The target is a bacterial DNA-binding response regulator of the OmpR family. The site is a largely hydrophobic helical surface, bordered by loops and acidic side chains.

Target sequence: MDLPKSRVLLVEDEAMIAMALEDALTEAGFAVELANDAATAIDQLERGHDKVVAVVTDIRMPGSHSGWDVGRRARELRSDIPVIYCSGDKASEWSAQGVPGSIMLHKPFALAQLITAVSQLVNERSGGIHP

Starting antibody Fv: VH: QVQLQESGAGLVKPSETLSLTCGVAGGSISNYFWSWIRQPPGKGLEWIGEILRSGKAYYNPSLKSRVTISVDTSKSQFSLKLSSVTAADTAVYYCARFDFSFSSDIKYYYWGQGTLVTVSS VL: DIQMTQSPSILSASVGDRVTITCRASQSVKGYVAWYQQKPGKAPTLVIYDASNLQSGVPSRFSGTESGTEFTLTISSLQPDDFATYYCQQEYRYPFTFGQGTKLEIK

Computed backbone of the complex, before any changes:
Amino acid sequence: MDLPKSRVLLVEDEAMIAMALEDALTEAGFAVELANDAATAIDQLERGHDKVVAVVTDIRMPGSHSGWDVGRRARELRSDIPVIYCSGDKASEWSAQGVPGSIMLHKPFALAQLITAVSQLVNERSGGIHP
Amino acid sequence: QVQLQESGAGLVKPSETLSLTCGVAGGSISNYFWSWIRQPPGKGLEWIGEILRSGKAYYNPSLKSRVTISVDTSKSQFSLKLSSVTAADTAVYYCARFDFSFSSDIKYYYWGQGTLVTVSS
Amino acid sequence: DIQMTQSPSILSASVGDRVTITCRASQSVKGYVAWYQQKPGKAPTLVIYDASNLQSGVPSRFSGTESGTEFTLTISSLQPDDFATYYCQQEYRYPFTFGQGTKLEIK
């Protein structure tokens, strides 16, 4: 009996970073849905948040929306969805802008740190009862 | 210190396949981008594509139908195949490793010496 | 594809001169631009990454700046070792395209 792969929404606008993060998450056993900007990520969440086990988002991206907006919208759609922010220079805004119980990974970070954070949050949620 | 060395035939006939291998000395294939770049004589640089050690590759769309990049982590090698070559594919071919601490400002490129491949009947 | 247009194609200058080389992207590249130096018969070497960051081991007379889609490499006081061909490359969206090059020659 096969279980469906856990899907991570990855929100990243830099091609090299997106490719490396997707590859690492896939090697760790996750399905990955990529969005190259916040507006696309929000649209993907609105259409399919029930299939998303975690959101990994960079904060600063092109367009009118930021990773803060992605995290807020994810939690509006599902109040307990895991959110991980990746930031080089927005750490001071996290207390005001970050959703409760989210994780901030400060750049530079190791890929193993991201995989550990995602796996731990997903394991905590996968052992619970779906809303 | 990591060193990269291109090897392969320096002369390839039109319509045949150009095949090159990049050997990695002083290290192993790791979680970095392993790239091929070429430069026709007297002209500028063209990015061909790159590969992660997992085998996932990314190609220049202008070459995508003819190019394959592969990696052999057990031999510390990655390779380039370019099919159906013409005289326009005559160039110096470089292999390179793009290093950065993931999501950091530190970037290193390690380049091979380059190898000239001539496409001629 | 994002085009990178360099100017000038050839730049003649003397030791001690301040020189600038420009590169214009056909669309936003968010500052993900590298500058390479290449001497005849040698592989390129990285000078500047992410538009303005000096690569380790590169002399401080090299600098990079950006304004919108225009990127500039500056050498504040030319030295004999600086005569070479320079390329910009965008690393924001593949294919990671290069500019056509600027040959910096001794006057």

Nothing here is measured: all structures and effects are predicted. Numbering is sequential along each chain. Antibody residues are marked heavy or light, and all others belong to the target.

The first variant, R to V at light position 93, is likely detrimental to binding relative to the starting design. The arginine hydrogen-bonds to the backbone of target D13, which a valine side chain cannot do. The variant has no reliable pose, so that explanation is an inference.

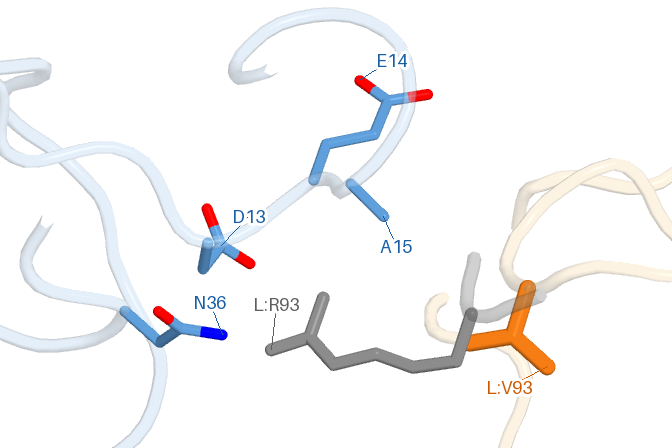
Light R to V at position 93 near target D13 and N36, with the old side chain gray, the new one orange and target residues blue. Only one of the repeated predictions is pictured each time, with dashes for its possible hydrogen bonds; the description keeps to bonds found in a majority of the models.

Introducing F to E at heavy position 33 and Y to W at heavy 58 is predicted to lower binding. Heavy F33 rests on target M16, M19 and A20, and heavy Y58 on M19. A charge on that greasy patch is plausibly costly, but the new pose is uncertain and either mutation could be responsible.

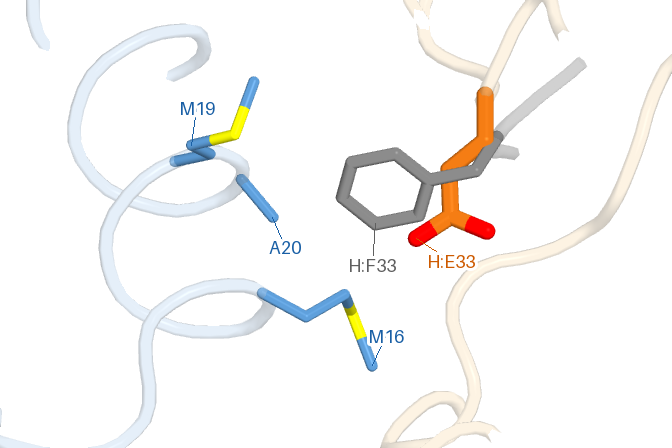
Heavy F to E at position 33, with target M16, M19 and A20.

Predicted binding after F to Y at heavy position 102 is about the same. The phenylalanine sits among target I17, A20, L21, F109 and L111. Tyrosine trades A20 and F109 for K107, while light Y92 loses its packing against D13. Either ring seems to suit this patch, and the start remains the running best.

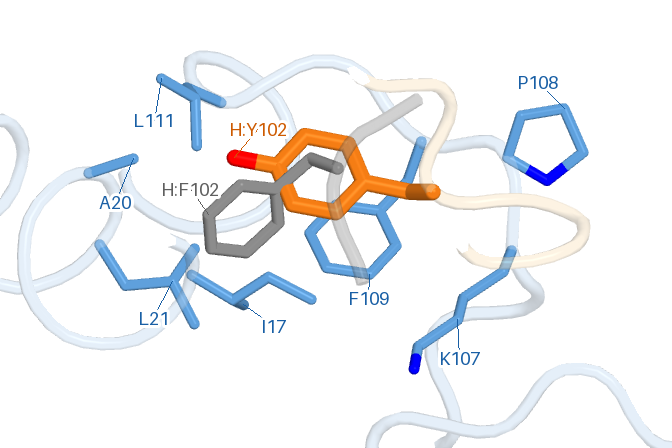
Heavy F to Y at position 102 near target I17, L21 and L111, with the old binder laid onto the new pose.

Pairing F to Y at heavy 102 with S to T at heavy 103 is likely neutral for binding. The ring still meets target I17, F109 and L111. The serine lies against K107, whereas threonine only grazes P108 to A110, so its extra methyl appears to add little.

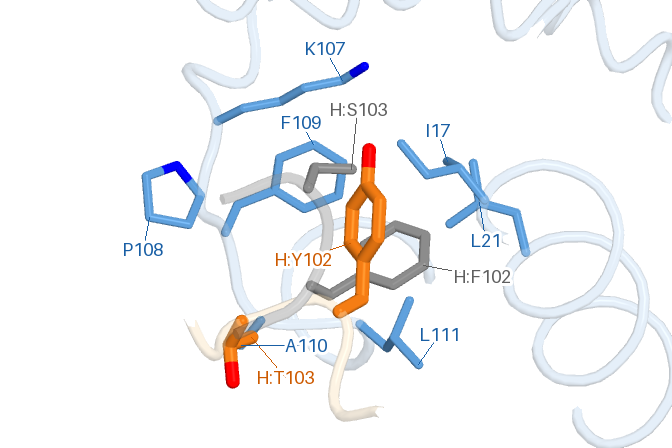
Heavy F to Y at 102 and S to T at 103, with target I17, L21 and K107 to L111.

Introducing S to D at heavy 104 and F to V at light 96 is expected to lower binding. Heavy S104 hardly reaches target P108, while light F96 covers A15 and M16. Valine may be too small, or the new charge may be unwelcome. Without a dependable pose, the cause stays open.

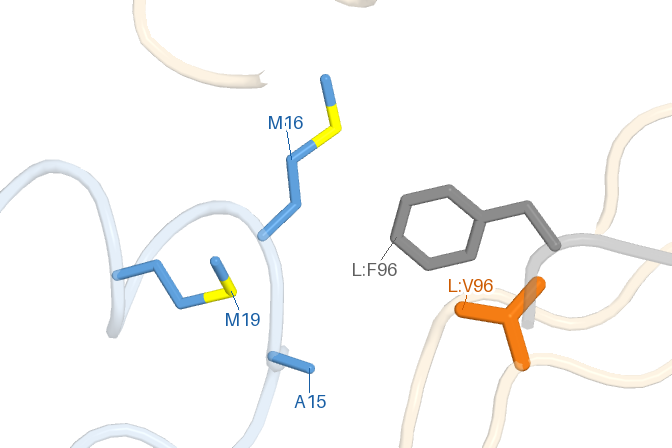
Light F to V at position 96, with target A15, M16 and M19.

Predicted binding after Y to D at light position 32 is much stronger, and this variant becomes the running best. The tyrosine packs against target E14 and hydrogen-bonds to it. Aspartate puts a negative charge beside that glutamate, so the direct contact does not explain the gain. Elsewhere, however, light K30 gains a salt bridge to E14, and light R93 a hydrogen bond to the N36 backbone. Removing the bulky ring may let these neighbors settle into better positions.

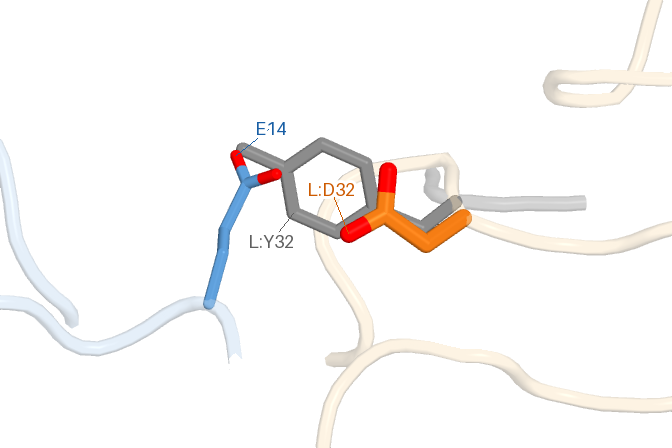
Light Y to D at position 32, beside target E14.

Combining D to Y at light 32 with R to Y at light 93 is likely very detrimental to binding, relative to the running best. This restores the ring beside target E14 and removes the arginine that bonds to N36, and no reliable pose emerges. The reversal alone could explain the drop, so it says little about light 93.

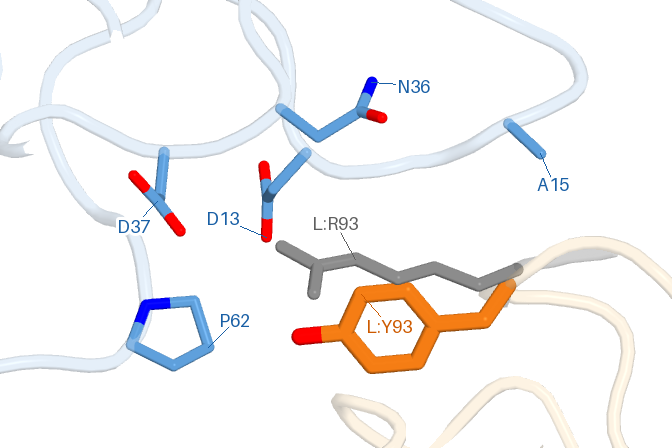
Light R to Y at position 93 near target D13 and N36, with the variant laid onto the earlier pose.

Introducing F to D at heavy 98 and R to Y at light 93 is predicted to lower binding sharply. Heavy F98 leans on target M16, a poor partner for a carboxylate, and the arginine reaching N36 is again gone. Both may matter, but the new contacts cannot be placed with confidence.

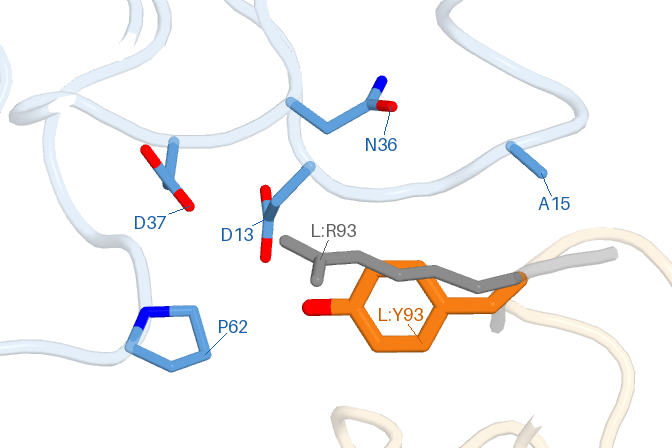
Light R to Y at position 93, overlaid on the earlier pose with target D13, N36 and P62.

Modelled binding after L to Y at heavy 52 and F to Y at heavy 102 is essentially unchanged. Heavy Y52 keeps the leucine's contacts with target M19 and D23 and adds A20. Heavy Y102 holds I17 and F109 but exchanges A20, L21 and L111 for K107. Target D23 gains a salt bridge from heavy R53 and loses its hydrogen bond from heavy S54. These trades may cancel, and neither mutation is kept.

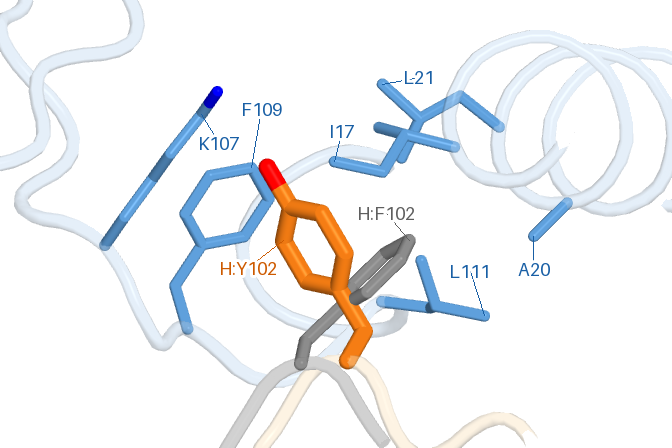
Heavy F to Y at position 102, with target I17, K107 and F109.

S to R at heavy 104 together with Y to V at light 92 is likely very harmful to binding. In the running best, light Y92 hydrogen-bonds to target D13, packs against D13, E14 and P62, and pairs backbone to backbone with A15. Valine lacks both its reach and its hydroxyl. Still, the pose is unresolved, and arginine could crowd the spot where heavy S104 skims P108.

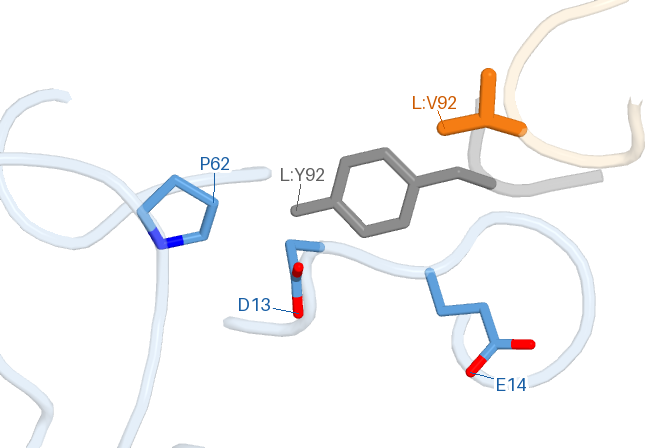
Light Y to V at position 92, with target D13, E14 and P62.

Introducing R to L at light 93 is expected to lower binding. The hydrogen bond to target N36 goes, and leucine only brushes D13 and A15. A new salt bridge from light K30 to target D58 apparently does not compensate. As with valine, a hydrophobic side chain seems ill suited to this polar edge.

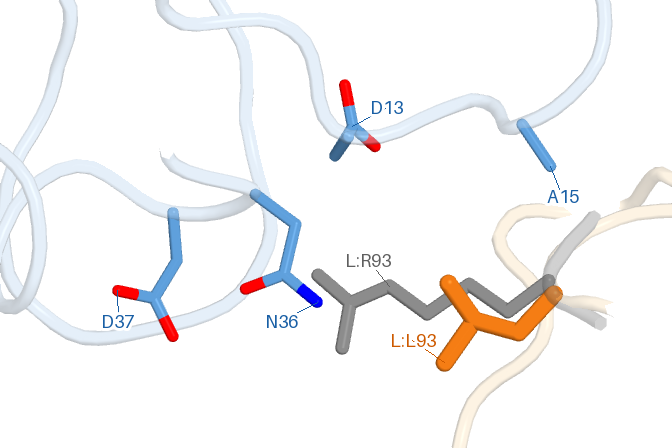
Light R to L at position 93, with target D13, A15 and N36.

Computed binding after L to I at heavy 52 and F to L at light 96 is about the same. Isoleucine covers target M19 and D23 as leucine does. Light L96 no longer holds A15 and M16, while heavy F102 gains a backbone hydrogen bond to F109, perhaps offsetting the loss. Neither mutation is carried forward.

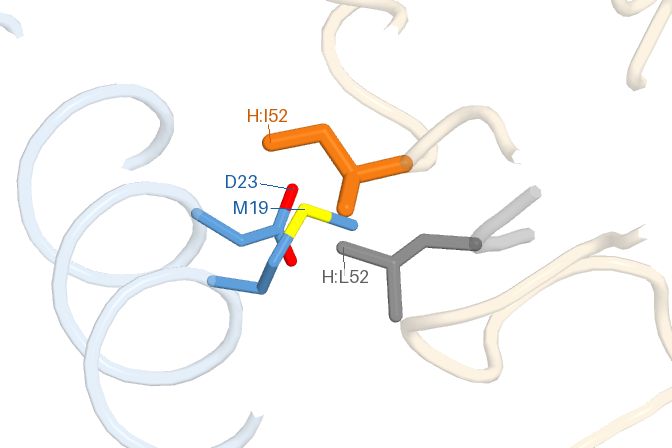
Heavy L to I at position 52, with target M19 and D23.

Y to H at light 92 is predicted to be detrimental to binding. Histidine keeps the backbone bond to target A15 and the packing against D13, but loses the D13 hydrogen bond and the contacts with E14 and P62. Light D32 now presses against E14, and light K30 loses its salt bridge there. The tyrosine probably helps organize this whole acidic corner.

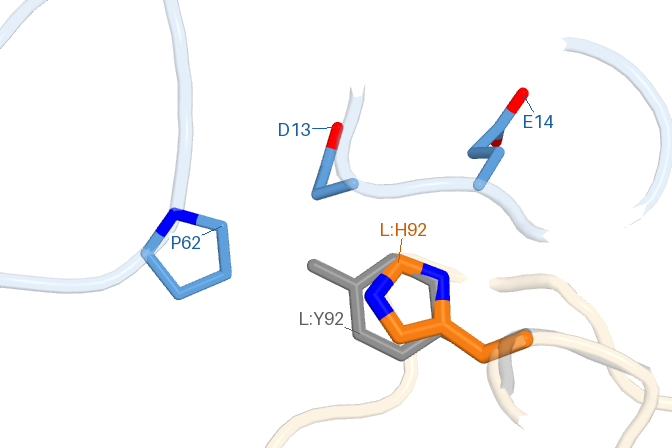
Light Y to H at position 92, with target D13, E14 and P62.

Introducing R to H at heavy 53 and R to Q at light 93 is expected to leave binding intact, so the running best stands. Heavy R53 has only a glancing contact with target E27, and histidine has no lasting one. Glutamine gives up the N36 hydrogen bond and lightly touches D13, A15 and N36. Polarity at light 93 may therefore matter more than that particular bond.

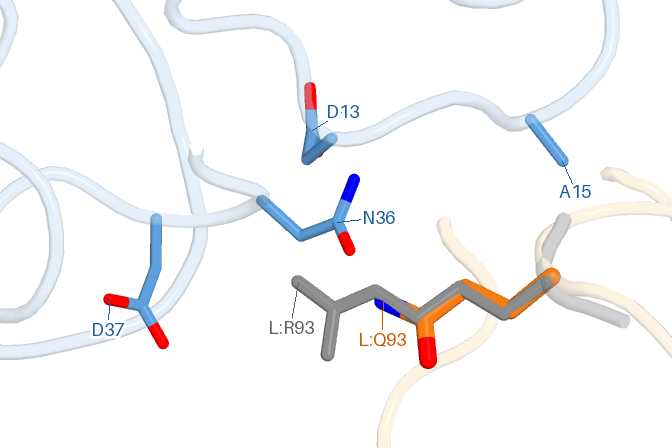
Light R to Q at position 93, with target D13, A15 and N36.

Predicted binding after Y to D at heavy 58 and S to D at heavy 103 is stronger, making this the running best. Heavy 58 largely lets go of target M19, which heavy K56 now covers. Where heavy S103 only skims P108, aspartate packs against A110 and pairs backbone to backbone with F109, and heavy F102 gains a backbone bond to F109 too. A closer fit along that loop may explain the gain, though neither mutation is tested alone.

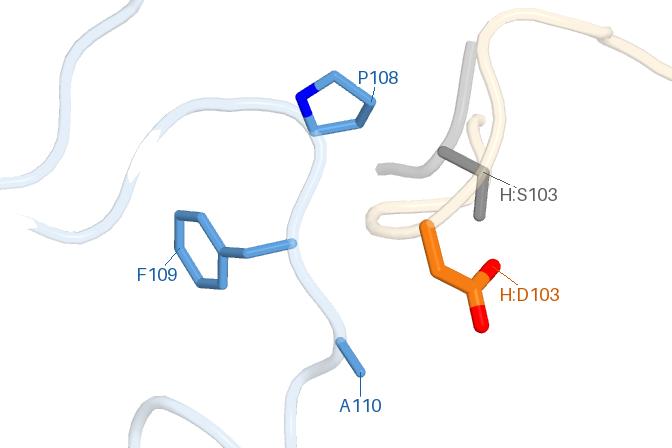
Heavy S to D at position 103, with target P108, F109 and A110.

The best design overall carries Y to D at light 32, Y to D at heavy 58 and S to D at heavy 103. It is predicted to bind far better than the start, with moderate confidence in the modelled interface.

Final antibody Fv: VH: QVQLQESGAGLVKPSETLSLTCGVAGGSISNYFWSWIRQPPGKGLEWIGEILRSGKADYNPSLKSRVTISVDTSKSQFSLKLSSVTAADTAVYYCARFDFSFDSDIKYYYWGQGTLVTVSS VL: DIQMTQSPSILSASVGDRVTITCRASQSVKGDVAWYQQKPGKAPTLVIYDASNLQSGVPSRFSGTESGTEFTLTISSLQPDDFATYYCQQEYRYPFTFGQGTKLEIK

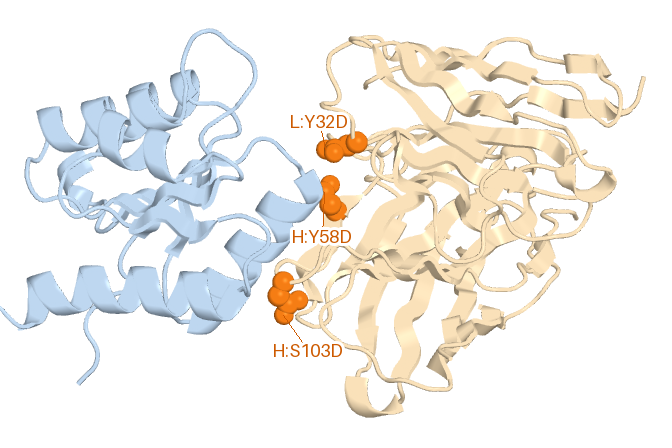
The final complex, with the target pale blue, the antibody pale orange and the side chains that differ from the start as orange spheres.

For this target, the predictions favor hydrophobic cover from A15 to L21, supplied by rings at heavy 33, 98 and 102 and light 94 and 96. Heavy 102 takes F or Y, and in paired mutations heavy 52 tolerates I or Y and light 96 tolerates L. Around that core they favor polar partners: light K30 and Y92 for D13 and E14, arginine or perhaps glutamine at light 93, heavy K56 for E22, heavy S54 for D23, and backbone bonds from heavy 102 and 103 to F109. Light 32 does better with aspartate than tyrosine, despite the nearby acid. They argue against replacing light Y92, against hydrophobic side chains at light 93 and, less certainly, against acidic ones at heavy 33 and 98.